Substitutions in a minibinder against an HTH arsR-type domain-containing protein

The starting design is a helical minibinder of 69 residues: SDDSPKYRDDNRAFRFFARFMPQVLLVLAKNFKEYGDRDMLRRLAKIASKESSPDAKEALAYIQAVLNS

Its target is an HTH arsR-type domain-containing protein, or one domain of it: MSLPHPTADQISLPIVLAVLGDPTRLSIVRYLASKEGVPMNCSKFLDLASKTNLSYHLAKLREAGVTRSEAVGTSRLITLRRDDLDKRFPGLLDSVIAAAESDKDLPAVGTAEAELSA

The binder's first helix lies along target P14, L17, A18, L20 and G21 and reaches the target's C-terminal region. Binder M21, in the following loop, sits against target L26, V96, A99 and A100. The second helix runs from target A99 back to R88 and also covers target L13 and L17. All structures and binding outcomes here are computed predictions, not measurements. Each mutant is built from, and compared with, the best binder so far, called the working design.

1. D10->V replaces an aspartate on the first helix that rests against target P14. The model estimates a large gain in binding, and the substitution is carried forward. V10 still meets target P14, now joined by binder Y35, although polar links to target E113 and R88 lapse. Valine probably suits the nonpolar proline ring better than a carboxylate does.

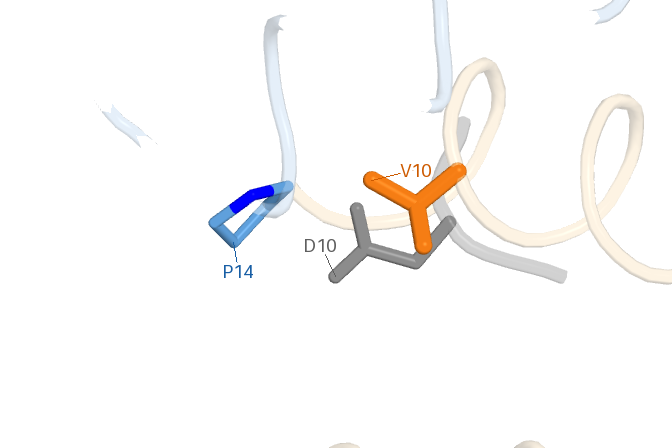
D10->V beside target P14, with the old side chain gray, the new one orange and target residues blue. Here and below, any dashes link polar atoms that lie close in one sampled model; some don't hold up in repeat predictions, and the text doesn't count them.

2. D9->P + F20->R alters first-helix residues that graze target A18 and lie against target P107, respectively. This mutant is predicted to engage the target far more tightly and becomes the working design. P9 stays peripheral, while R20 forms a salt bridge with target D103. That pairing plausibly helps, though the proline's share is not isolated.

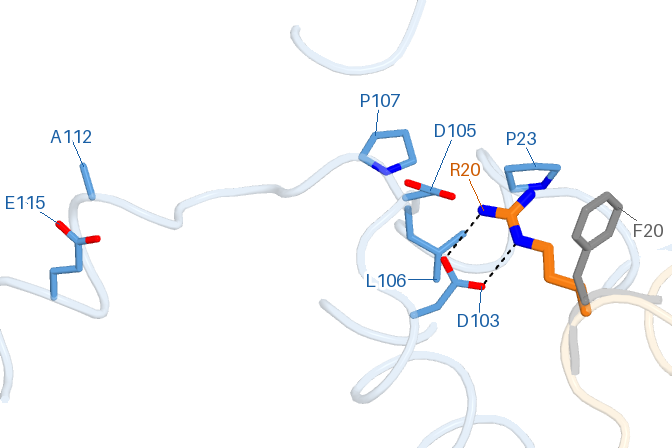
F20->R with target residues including D103, D105 and P107.

3. In A13->W + N31->I, the original alanine contacts target L17 and A18, while the second-helix asparagine touches target F89 and hydrogen-bonds to the backbone of target P90. Modelled association is much weaker, and both substitutions are dropped. W13 reaches target P14, which binder V10 and F32 leave, and I31 cannot make the hydrogen bond. Either change could be responsible.

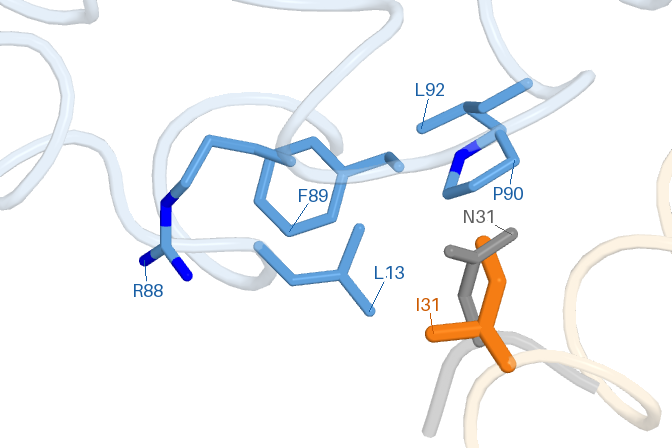
N31->I near target L13, F89 and P90.

4. Y35->Q replaces a second-helix tyrosine that lies against target R88 and F89 and hydrogen-bonds to that arginine. Estimated binding is about the same, so Y35 stays. Q35 trades those contacts for one with target L13, suggesting that the aromatic ring is dispensable.

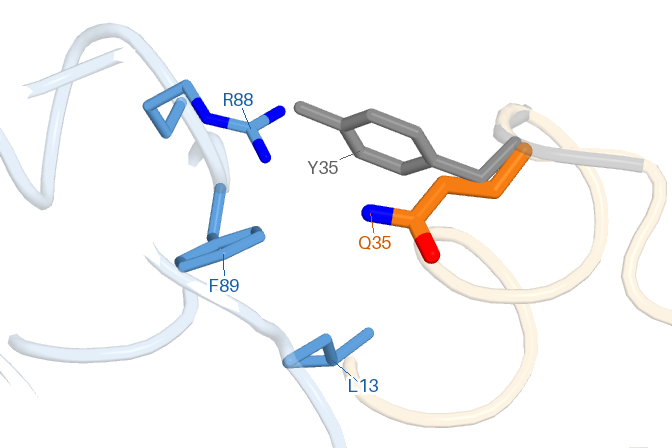
Y35->Q with target L13, R88 and F89.

5. F16->R changes a first-helix ring that covers target G21, P23 and L26. The mutant is expected to hold the target far less tightly and is set aside. R16 hydrogen-bonds to the backbone of target G21 but misses target L26. The polar bond apparently cannot replace the ring's packing.

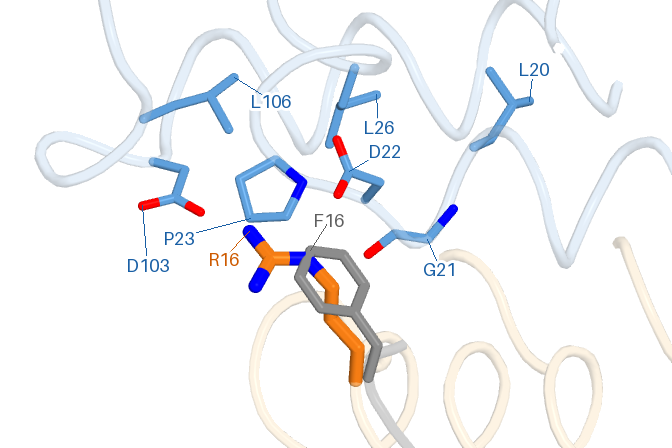
F16->R near target G21, P23 and L26.

6. F14->L + Y35->Q changes a first-helix residue that only brushes target L17, along with the tyrosine on target R88 and F89. Predicted association is essentially unchanged, and neither substitution is kept. Binder L14 settles against target L17, and Q35 against target L13. Since Y35->Q alone is neutral, position 14 seems to accept either hydrophobic residue.

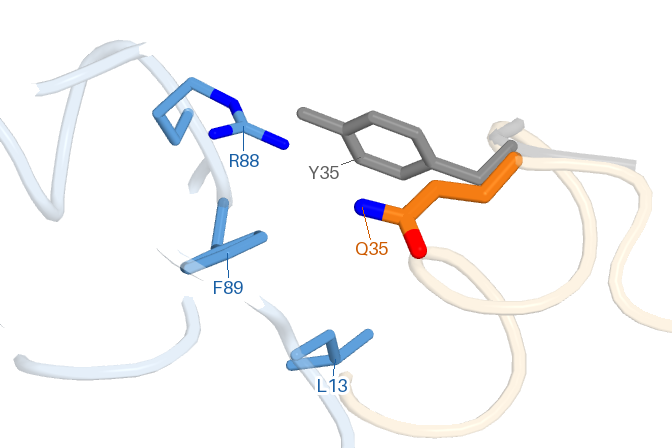
Y35->Q in the double mutant, beside target L13, R88 and F89.

7. F16->I puts a branched aliphatic side chain in place of the ring over target G21, P23 and L26. Computed binding falls sharply, so F16 remains. I16 makes only glancing contact with target G21, suggesting that this patch needs reach and a broad face as well as hydrophobicity.

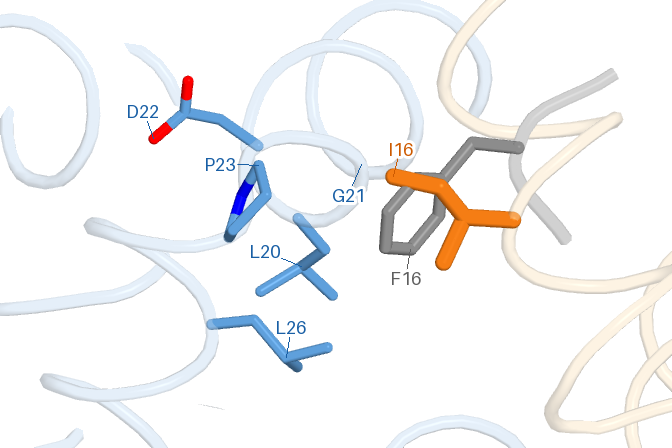
F16->I near target G21, P23 and L26.

8. N31->V removes the amide that sits on target F89 and bonds to the backbone of target P90. The mutant is predicted to bind much less tightly and is discarded. V31 touches target L13 and F89 but, like isoleucine, lacks the hydrogen bond, a likely cause of both losses.

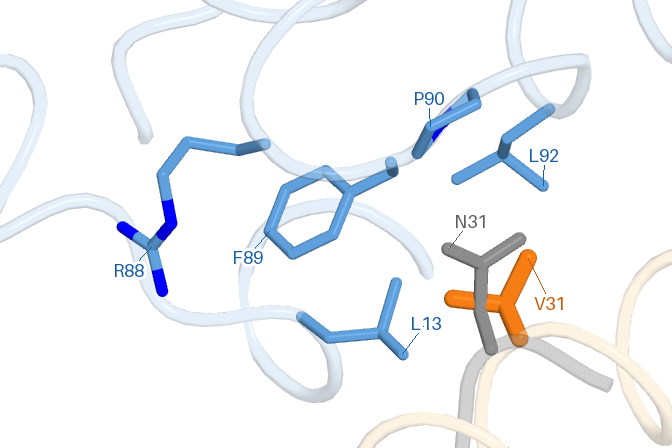
N31->V with target L13, F89 and P90.

9. F16->R + F17->W alters adjacent rings, the first on target G21, P23 and L26, the second on target L20 and G21. The variant associates far less readily in the model and is not retained. It cannot be placed reliably on the target. F16->R is already costly alone, so the tryptophan's effect is unclear.

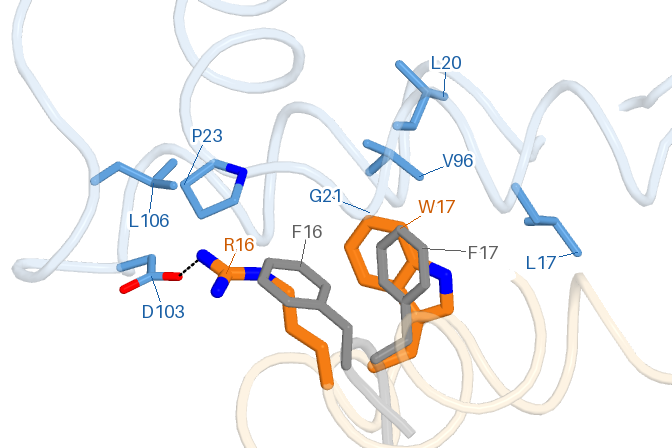
F16->R + F17->W with target L17, L20, G21 and P23.

10. F17->W + Y35->R enlarges the ring on target L20 and G21 and replaces the tyrosine bonded to target R88. The model estimates diminished binding, and the working design stands. W17 adds packing and a hydrogen bond to the backbone of target L17, but R35 brings positive charge close to target R88. Repulsion may outweigh the added contacts, although binder V10 also leaves target P14.

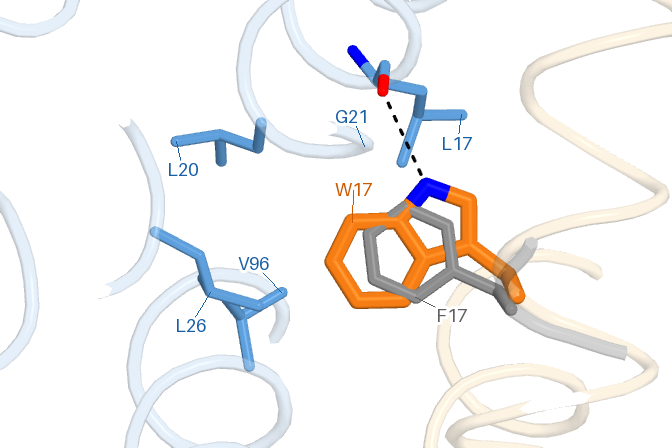
F17->W among target L17, L20, G21, L26 and V96.

11. V24->R replaces a second-helix valine seated on target V96. Predicted engagement is far weaker, and V24 is kept. No dependable bound arrangement emerges, plausibly because a long, charged side chain fits poorly into this compact nonpolar contact.

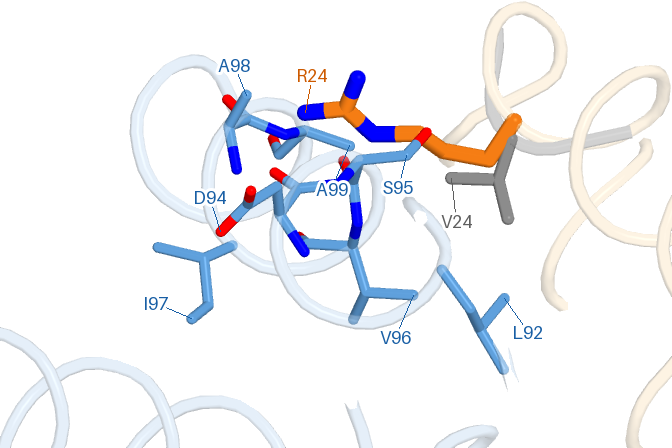
The V24->R variant laid onto the earlier design's pose, near target L92, S95, V96 and A99.

12. L28->I + Y35->E changes a second-helix leucine on target L13 and L17, plus the tyrosine on target R88 and F89. This mutant is predicted to associate more readily and becomes the working design. I28 retains contact with target L17, and E35 forms a salt bridge with target R88. A charge effect would fit the glutamine and arginine results at position 35, but I28 may also contribute.

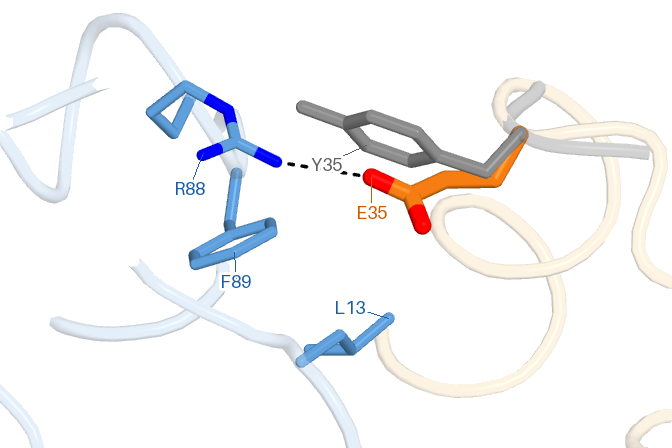
Y35->E beside target L13, R88 and F89.

13. R20->F + I28->L restores the starting residues at positions now paired with target D103 and touching target L17, respectively. Estimated binding drops steeply, and neither reversion is adopted. F20 finds no stable partner, whereas L28 contacts target L17 and L92. The missing salt bridge is the likelier cause, though the substitutions are not separated.

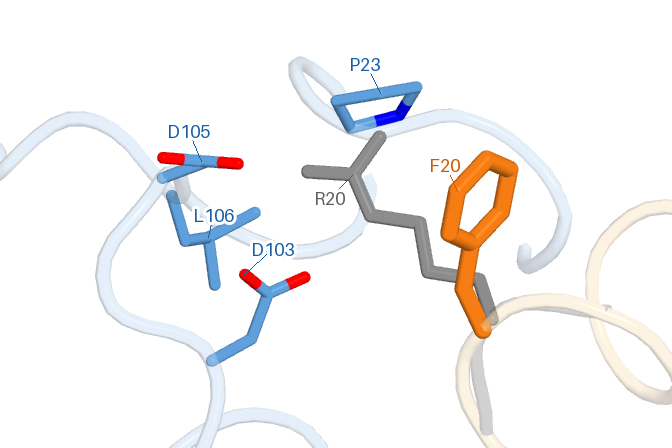
R20->F near target P23, D103, D105 and L106.

14. M21->F + F32->D replaces the loop methionine on target L26, A99, A100 and D103, and the second-helix ring spanning target L13, P14 and L17. The mutant is expected to bind far less tightly and is dropped. F21 keeps the methionine's partners, but D32 only skims target L13, and binder E35 loses its salt bridge. Placing a charge on the hydrophobic patch probably explains much of the loss.

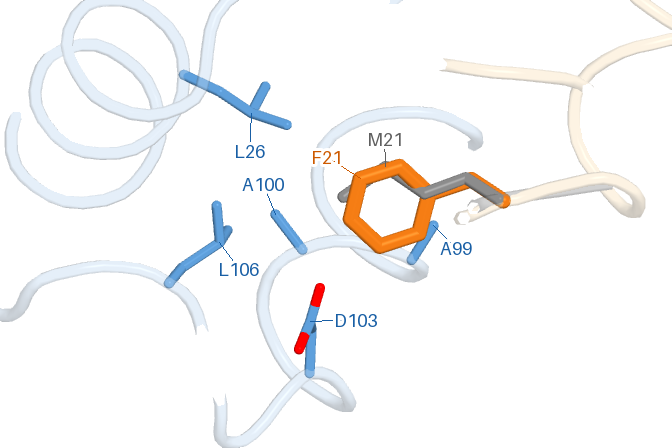
M21->F among target L26, A99, A100 and D103.

15. P9->L + F32->A changes the proline grazing target A18 and truncates the ring on target L13, P14 and L17. Modelled association is weaker, so neither is carried forward. L9 remains marginal, and A32 scarcely reaches target L13. Lost packing is the likely cost, perhaps milder here because alanine brings no charge.

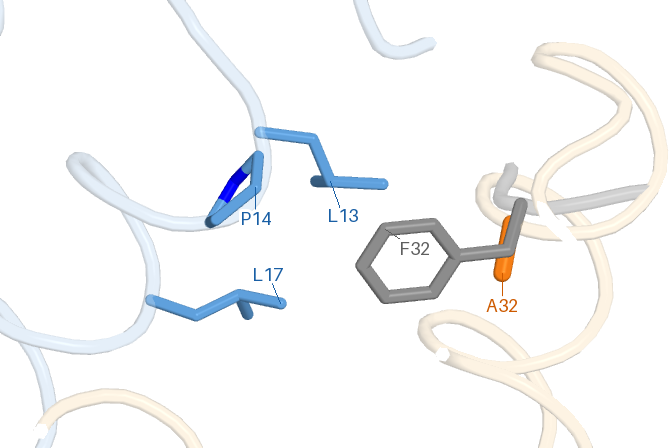
F32->A with target L13, P14 and L17.

16. F17->Y + F32->H introduces more polar rings, the first at the contact with target L20 and G21, the second at target L13, P14 and L17. Computed binding declines greatly, and both phenylalanines stay. Y17 shifts from target G21 to target L17, while H32 retains only target L13. Either ring may be too polar for its site.

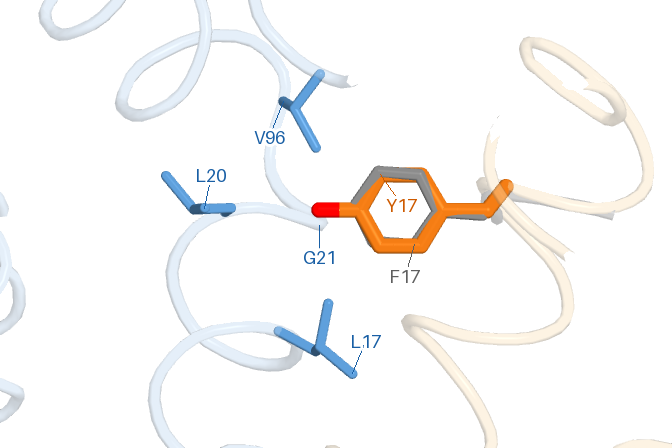
F17->Y near target L17, L20, G21 and V96.

17. K6->A + I47->Y alters residues on the first and third helices that lack persistent target contacts. The mutant is predicted to bind about as tightly as the working design, which is retained. Neither new side chain engages the target steadily, which probably explains the neutral result.

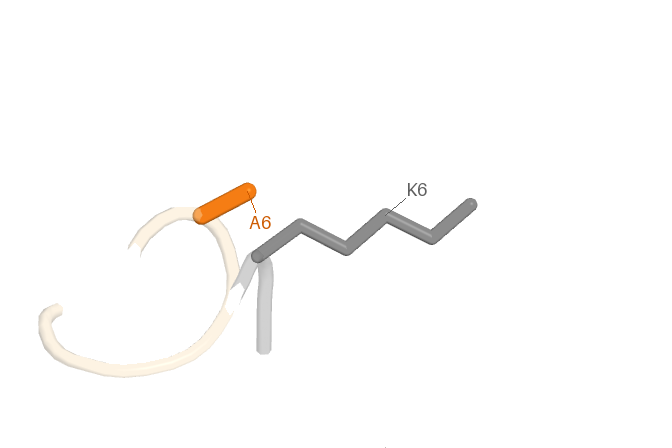
K6->A, with no target residue close enough to be drawn.

18. F17->G + I28->L removes the ring on target L20 and G21 and swaps the isoleucine on target L17. Predicted association is far poorer, and the mutant is discarded. The model cannot position it with confidence, so contacts offer no explanation. Glycine may both leave a cavity and destabilize the first helix.

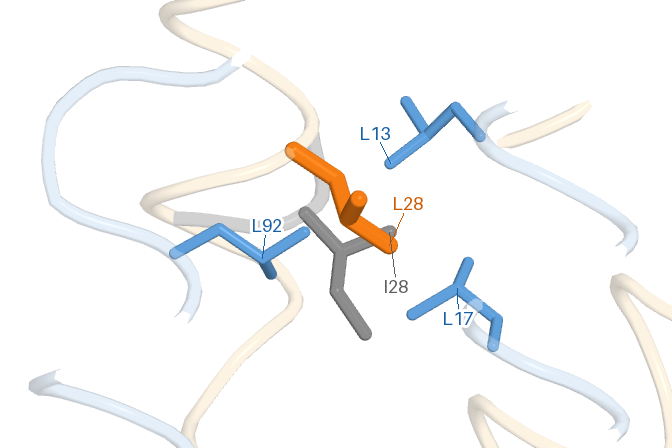
I28->L with target L13, L17 and L92.

19. R20->N + F32->R replaces the arginine paired with target D103 and the ring over target L13, P14 and L17. The model estimates a large loss of binding, and neither substitution is kept. N20 hardly reaches target D103, and R32 touches only target L13. The lost salt bridge and reduced nonpolar packing may both contribute.

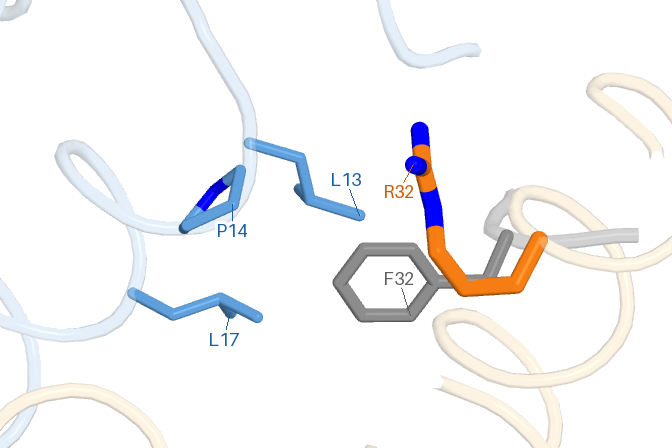
F32->R beside target L13, P14 and L17.

The best design overall is mutant 12, which carries D9->P + D10->V + F20->R + L28->I + Y35->E and is predicted to bind far better than the start, with a confidently modelled interface.

Its sequence is: SDDSPKYRPVNRAFRFFARRMPQVLLVIAKNFKEEGDRDMLRRLAKIASKESSPDAKEALAYIQAVLNS

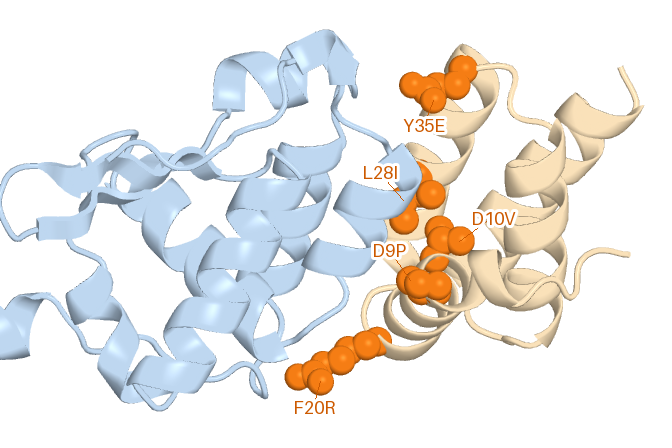
The final complex, with the target pale blue, the binder pale orange and side chains that differ from the start as orange spheres.

Against this target, the predictions favor a hydrophobic center flanked by complementary charges. In the binder, that means phenylalanine at 16 over target G21, P23 and L26, and compact nonpolar residues such as valine at 10 and 24, against target P14 and V96. Asparagine is favored at 31, where it hydrogen-bonds to the backbone of target P90.

Paired substitutions give less direct support to binder F17 on target L20 and G21, binder F32 on target L13, P14 and L17, and a small residue at 13 and an aliphatic one at 28, both beside target L17. They also favor a positive side chain at 20 facing target D103 and a negative one at 35 facing target R88. Binder positions 6, 14 and 47 appear tolerant of the changes tried. The predictions disfavor charge in the hydrophobic center, smaller or more polar replacements for the phenylalanines at 16, 17 and 32, branched nonpolar residues at 31, and positive charge next to target R88.